Mutating a nanobody against a DUF7674 domain-containing protein

The target is a DUF7674 domain-containing protein from Pseudomonadota: MSTNHQDDLLAELVKIFPEFRAVWEEENEDEEFRSSSLHSVYMSFLPFVAVAHPTQKQWQLLADHLSEAVASGADRENAADTCFLEHLHQVRLNKILRPLLSKAALAYVRV

The starting nanobody, numbered sequentially along its chain, is: QVQLVESGGGLVQPGGSLRLSCAASGFTKSFGAAGWFRQDPGKEREFVAALLSGNSVTAYADSVKGRFTISRDNAKNTLYLQMNNPKPEDTAVYYCARVESYFGGGKFGVYLYWGQGTQVTVSS

Computed backbone of the complex, before any changes:
């Protein structure tokens, strides 16, 4: 399986947040307009996380996922940065995630 | 232009009920994640409930589970909080929140919007 596939990313996030599958399916139910990018997954995921009230375990697992995405480079890193990490301050998630992220991932988080 | 307006707050007796409404206007995107928060004077806002998808994918603070129900009416673009069996500890200003995202000009944006708040007072 390719780590750049949208399905792989979706499965990784759903493993941490099972409720996200229903959100993803609702927001992307029209196959004619569905995007296949990694970016589109994070674009649906960030608003969900902002109100989902994650547990401390879910925060740590999410931080590990994001740190791994940055370490992987290329499309994984770009999607995690541009559609998640650099927007955390806009939804007030930067304070809780910053202490859990790797140094490389933290570099994308704005104050 | 974008606006969230809470209503339905007021004085309620323990064991009664109250329904808060949050009317959204000026939003042009598909629905996004939304929720209710509350704040006592001098304290930080605390999470109460969120509606993540449809009317069935929900999250609740432990302190309100079984007593409060979040729902929405998409035709009216309105989010609700049904408060059953309120307790004096539920006294607070209640705020609705909505997250909207967009993609335009090659850039992703996300915005967290808040209403003005509505006071709920549960008499002891």
């Amino acid at each position: 399986m390719s780590t750049n596939h949208q399905d792989d990313l979706l499965a990784e996030l759903v493993k941490i947040f099972p409720e996200f599958r229903a959100v993803w399916e609702e927001e992307n139910e029209d196959e004619e307009f569905r995007s296949s990018s990694l970016h589109s997954v994070y674009m649906s995921f960030l608003p969900f996380v902002a109100v989902a009230h994650p547990t401390q375990k879910q925060w740590q697992l999410l931080a590990d996922h994001l740190s791994e995405a940055v370490a992987s480079g290329a499309d994984r890193e770009n999607a995690a940065d541009t559609c998640f990490l650099e927007h955390l301050h806009q939804v007030r998630l930067n304070k809780i995630l910053r202490p859990l992220l790797s140094k490389a991932a933290l570099a994308y988080v704005r104050v | 232009q974008v606006q969230l307006v809470e209503s339905g707050g007021g004085l309620v007796q323990p064991g009664g009920s109250l329904r808060l409404s949050c009317a959204a206007s000026g939003f042009t995107k598909s629905f996004g994640a939304a929720g209710w928060f509350r704040q006592d004077p001098g304290k930080e806002r605390e999470f109460v409930a969120a509606l993540l998808s449809g009317n069935s994918v929900t999250a609740y603070a432990d302190s309100v589970k079984g007593r409060f129900t979040i729902s929405r009416d998409n035709a009216k673009n309105t989010l609700y909080l049904q408060m059953n069996n309120p307790k004096p500890e539920d006294t607070a200003v209640y705020y609705c929140a909505r997250v909207e995202s967009y993609f335009g000009g090659g850039k992703f944006g996300v915005y967290l919007y808040w209403g003005q708040g509505t006071q709920v007072t549960v008499s002891s």

Every structure and outcome here comes from computational prediction, and none is measured in an assay.

The first candidate carries S101K and L112F in CDR3. Binder S101 only grazes target M43 and P47, while L112 rests on target V91 and R92. Predicted binding is about the same, so the starting design remains the template. K101 forms a salt bridge with target E27 and a hydrogen bond to S44, and F112 lies against target A50, V51 and V91. Binder F103 and V110 lose target M43 and H87 respectively, which may offset these gains.

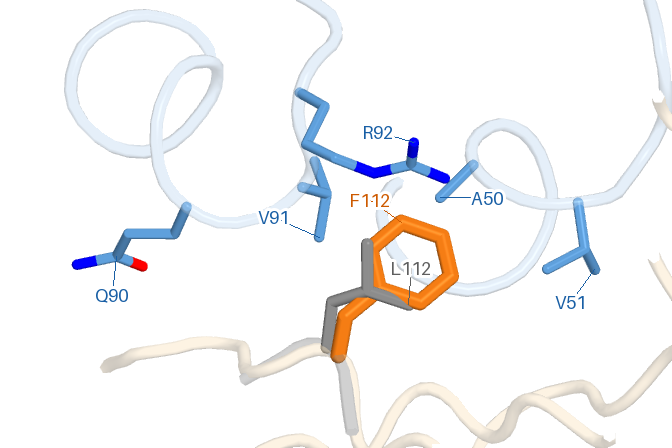
L112F near target A50, V51, V91 and R92, with the old side chain gray, the new one orange and target residues blue. In every panel, a dashed line is a polar contact in that particular model; the text goes by what most predictions agree on, which may be fewer bonds.

Next come G54K in CDR2 and V110L in CDR3. The G54 backbone hydrogen-bonds to target E26, and V110 sits among target L46, H87, Q90 and V91. The pair leaves predicted binding essentially unchanged and is dropped. K54 keeps the backbone bond, binder N55 also engages E26, and L110 reaches target P47 and makes a backbone hydrogen bond to Q90. Why the added contacts bring no benefit is unclear.

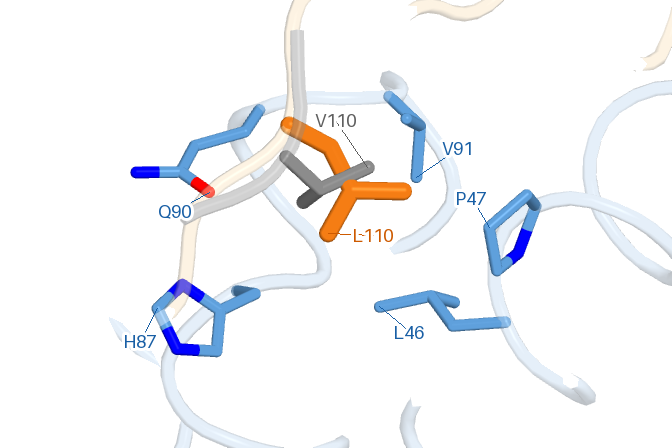
V110L among target L46, P47, H87, Q90 and V91.

F103L replaces a CDR3 ring that leans on target M43. Predicted binding holds level, and the template keeps F103. Leucine meets the same methionine, suggesting that this hydrophobic contact does not require an aromatic ring.

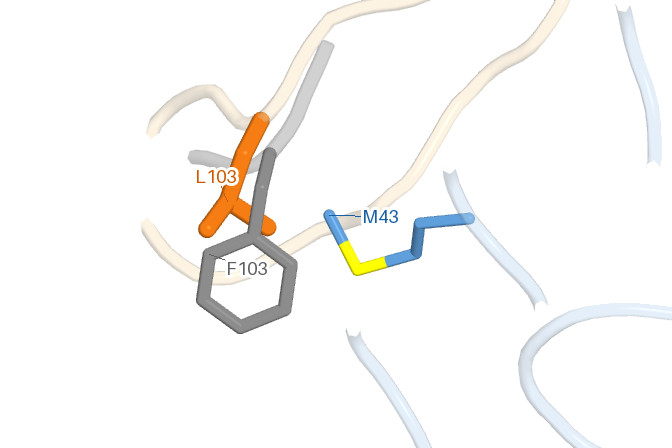
F103L beside target M43.

A33P in CDR1 is paired with L112G in CDR3. A33 brushes target P47, F48 and V51, and L112 covers target V91 and R92. Predicted binding is far weaker, and the candidate is set aside. It cannot be placed reliably on the target. Losing the leucine's hydrophobic packing is a plausible cause, though this pair alone cannot separate the mutations.

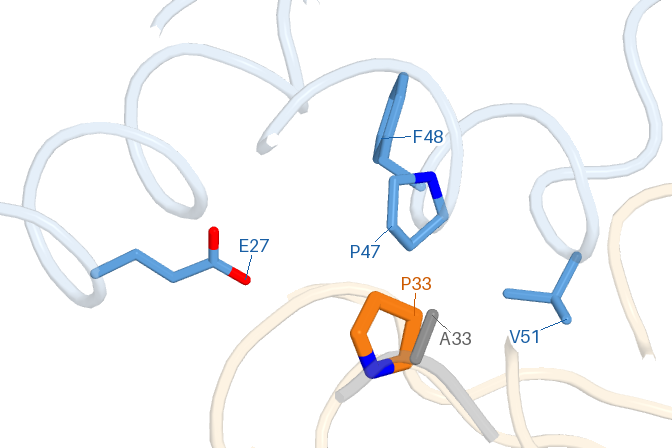
A33P laid onto the earlier design's pose, with target E27, P47, F48 and V51.

Another candidate combines F31K in CDR1 with F108L in CDR3. F31 has only marginal contact with target E27, whereas F108 nestles against target M43, C83 and H87 and makes a backbone hydrogen bond to H87. The result is weaker predicted binding, and the template stands. No dependable complex emerges. The more extensive packing of F108 makes its replacement the likelier cause, but F31K may contribute.

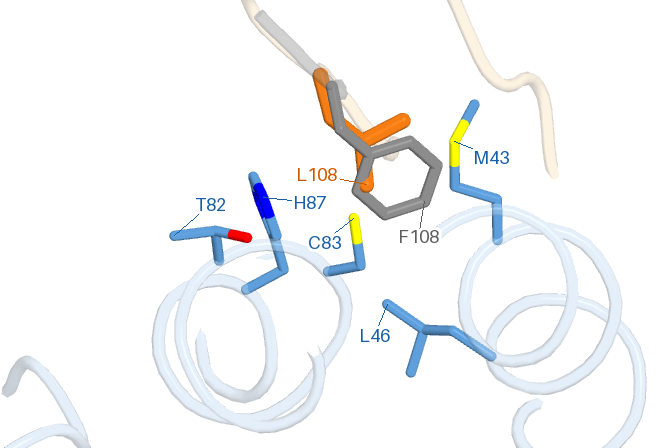
F108L with target M43, L46, C83 and H87.

F108I and G109K change adjacent CDR3 residues: the ring on target M43, C83 and H87, and a glycine that skims H87. Predicted binding weakens, so neither is kept. The binding geometry is again uncertain. Isoleucine may cover this patch less well than a flat ring, or the loop may accommodate lysine poorly.

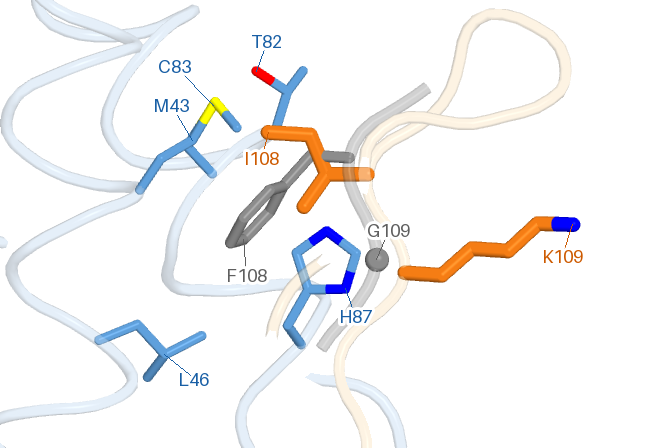
F108I and G109K near target M43, C83 and H87.

A33P is then made alone, at the CDR1 alanine lying at the edge of target P47, F48 and V51. Predicted binding is stronger, and this candidate becomes the template. P33 settles against P47 and F48, where its nonpolar ring probably fills spare room, perhaps also stiffening the loop. This points to L112G as the damaging half of the earlier pair.

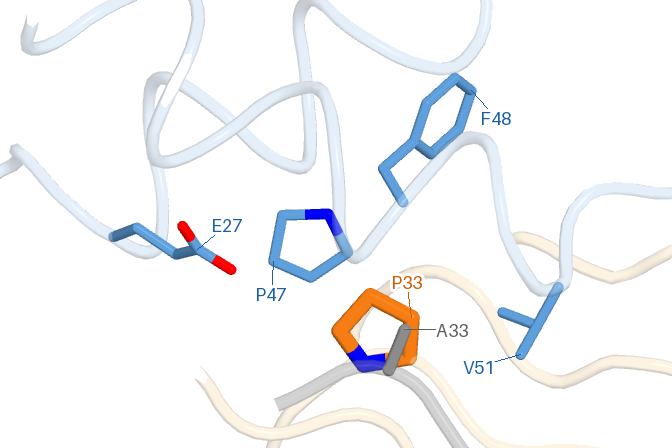
A33P with target E27, P47, F48 and V51.

L52G removes a CDR2 side chain that contacts target E19, F48, V51 and A52 in the new template. Predicted binding becomes much weaker, and L52 stays. With no trustworthy placement, new contacts cannot be read. The leucine appears to anchor CDR2 on a largely hydrophobic patch, which glycine has no side chain to cover.

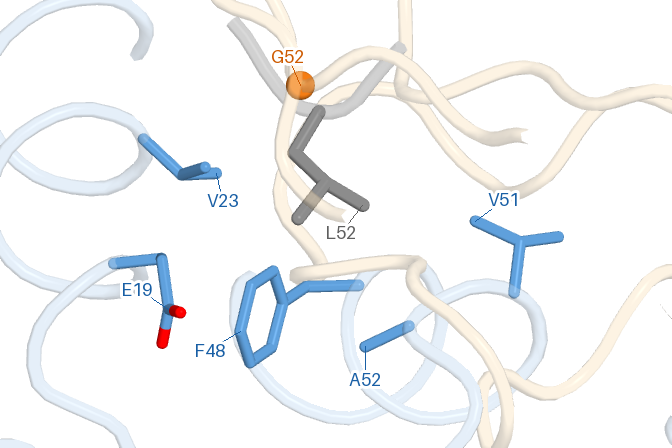
L52G laid onto the earlier design's pose, with target E19, F48, V51 and A52.

S53P alters the neighboring CDR2 serine, which touches target A22 and V23 and hydrogen-bonds to E26. The candidate has weaker predicted binding and is discarded. P53 retains only the V23 contact. Proline has neither a hydroxyl nor a backbone NH to offer the glutamate, so the missing hydrogen bond is a likely reason.

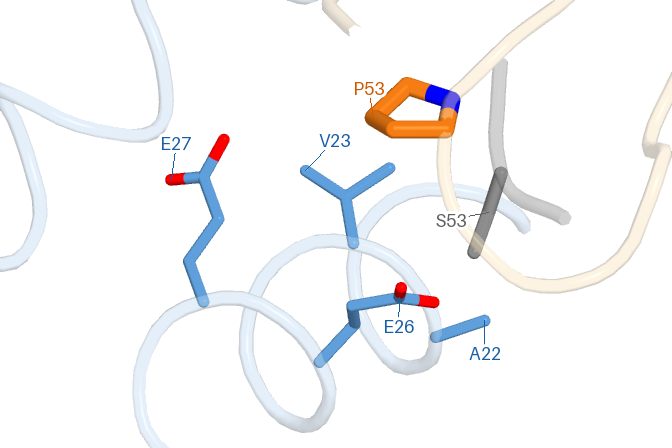
S53P beside target A22, V23, E26 and E27.

G109S and L112I come together in CDR3, where G109 lightly meets target H87 and Q90 and L112 lies on target V91 and R92. Predicted binding strengthens, and both join P33 in the template. S109 remains peripheral and I112 rests on V91, while binder V110 trades its H87 contact for a backbone hydrogen bond to Q90. The loop may be seated better, but neither mutation can be credited separately.

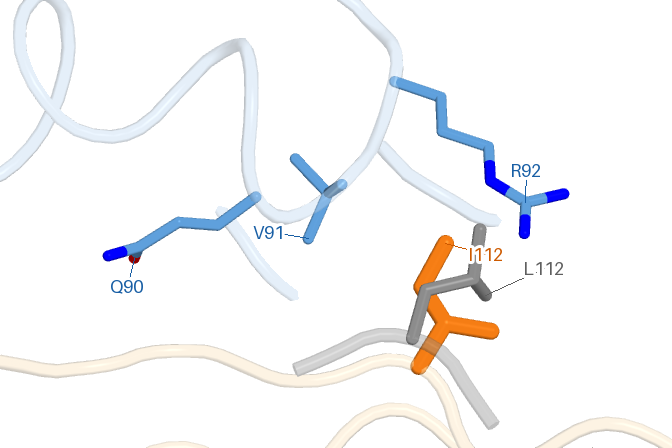
L112I with target Q90, V91 and R92.

V110H replaces the CDR3 valine that now fits against target L46, Q90 and V91. Far weaker predicted binding follows, and valine is retained. H110 keeps L46 and the backbone bond to Q90 and touches H87, but leaves V91. Binder F103 also loses target M43, and F108 loses target L46 and H87. The larger, more polar ring probably disturbs packing across CDR3, outweighing a new salt bridge from binder K29 to target E27.

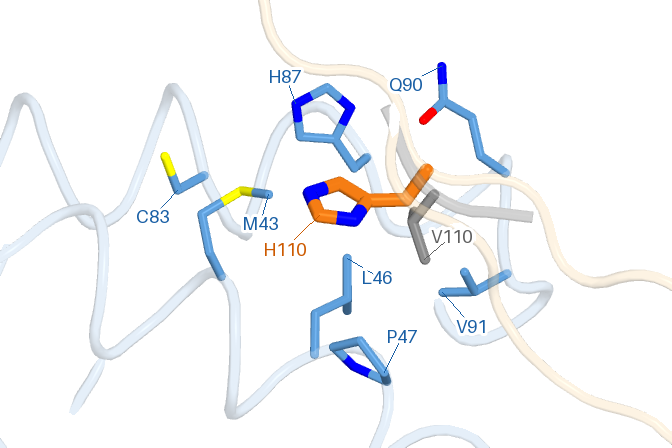
V110H among target L46, H87, Q90 and V91.

K29S in CDR1 and Y111E in CDR3 change residues with no persistent target contact. Predicted binding is far stronger, and the template takes both. S29 still makes no lasting contact, and E111 only grazes target Q90 and V91. CDR2 contacts shift, however: binder N55 and S56 engage target E26, and V57 moves from target E19 to A22, while some packing elsewhere is lost. The effect may be indirect, since the contacts explain neither its size nor which mutation matters.

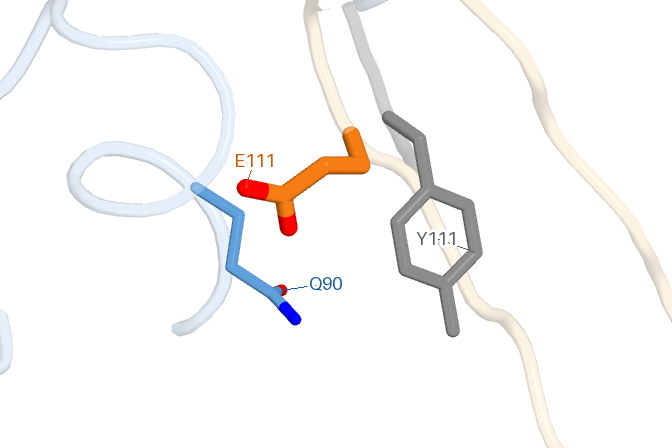
Y111E near target Q90.

A34W and F103W put tryptophan into CDR1 and CDR3. A34 scarcely reaches target V51, and F103 sits on target M43. This makes predicted binding much weaker, and neither is adopted. W34 finds no stable partner on the target, while W103 still meets M43. Binder L52 loses target E19, N55 loses target E26, and I112 loses a backbone hydrogen bond with target Q90. Bulk at either site may displace the loops.

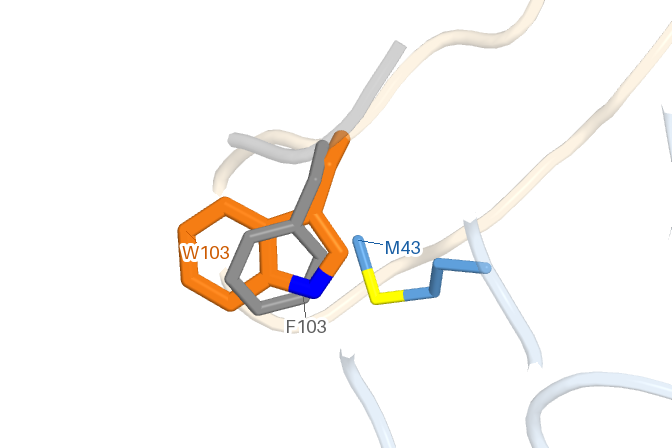
F103W beside target M43.

P33N in CDR1 is combined with L52Y in CDR2. P33 contacts target P47 and F48, and L52 spans target E19, F48, V51 and A52. Predicted binding comes out weaker, leaving the template as it is. N33 keeps the proline's partners, and Y52 exchanges E19 for V23 and hydrogen-bonds to the V51 backbone. Binder S53 switches its hydrogen bond from target E26 to E27. More polar side chains may suit this hydrophobic patch less well, though either mutation could be responsible.

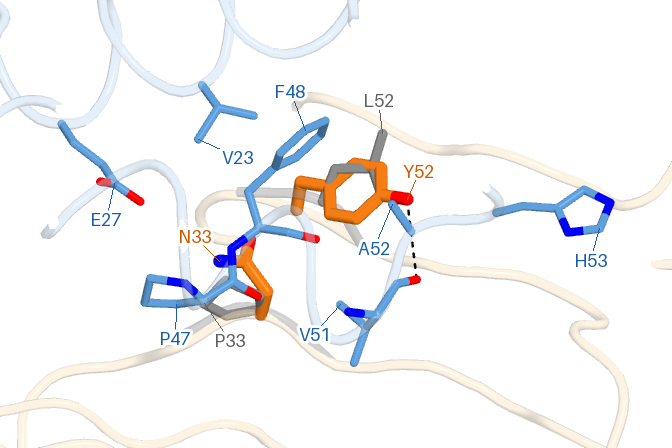
L52Y and P33N with target V23, P47, F48, V51 and A52.

L52G and F108L are made together, changing the CDR2 leucine on target E19, F48, V51 and A52 and the CDR3 ring on target M43, C83 and H87. Predicted binding is far weaker, and both are rejected. L108 keeps the ring's partners, but G52 merely brushes target V23, and binder S53 and N55 let go of target E26. L52G probably accounts for much of the loss, given its earlier effect alone.

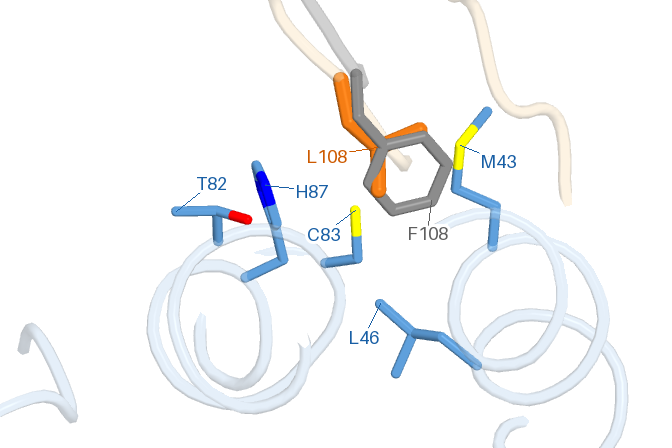
F108L against target M43, C83 and H87.

V110I slightly enlarges the CDR3 valine, which in this template contacts target H87 and V91. There is no appreciable change in predicted binding, so V110 stays. I110 adds target L46 and P47, and binder F108 regains its backbone hydrogen bond to H87. As with leucine, the site seems to tolerate a larger aliphatic group without rewarding it.

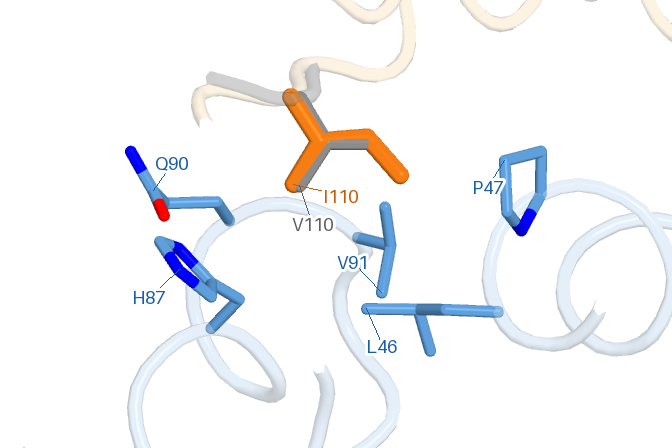
V110I among target L46, P47, H87, Q90 and V91.

The best design carries K29S, A33P, G109S, Y111E and L112I. Its predicted binding is far stronger than that of the starting nanobody, and its interface is modelled with confidence. Its sequence is: QVQLVESGGGLVQPGGSLRLSCAASGFTSSFGPAGWFRQDPGKEREFVAALLSGNSVTAYADSVKGRFTISRDNAKNTLYLQMNNPKPEDTAVYYCARVESYFGGGKFSVEIYWGQGTQVTVSS

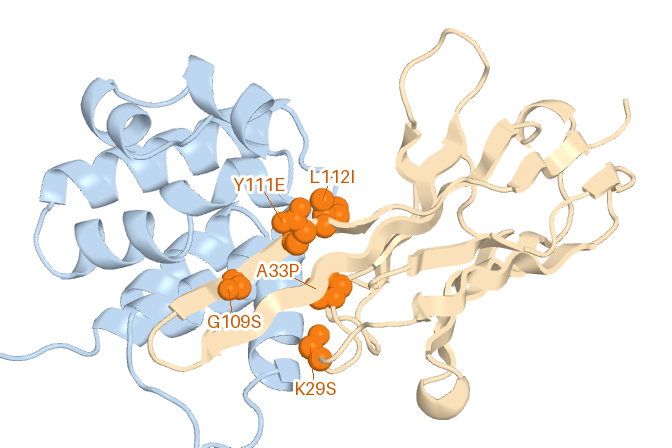
The final complex, with the target pale blue, the binder pale orange and side chains that differ from the start as orange spheres.

Against this target, the predictions favor close hydrophobic packing with hydrogen bonds at its edges. The patch around target P47, F48 and V51 is best served by proline at binder position 33 and leucine at 52, supported by binder A50 and V99. Beside it, target E26 suits small hydrogen-bond donors such as binder S53 and S56. In CDR3, phenylalanine or leucine at 103 covers target M43, and phenylalanine at 108 is the safest choice for target M43, C83 and H87, although it is never changed alone. Target V91 favors aliphatic side chains at binder 110 and 112, with the backbone of I112 bonded to target Q90. G109S with L112I, and K29S with Y111E, are supported only as pairs.

The predictions argue against glycine at binder 52 and probably 112, proline at 53 and histidine at 110. They also disfavor the paired tryptophans at 34 and 103, and asparagine at 33 together with tyrosine at 52. Extra contacts alone do not reliably strengthen predicted binding, so preserving the hydrophobic anchors and the hydrogen bonds to target E26 comes first.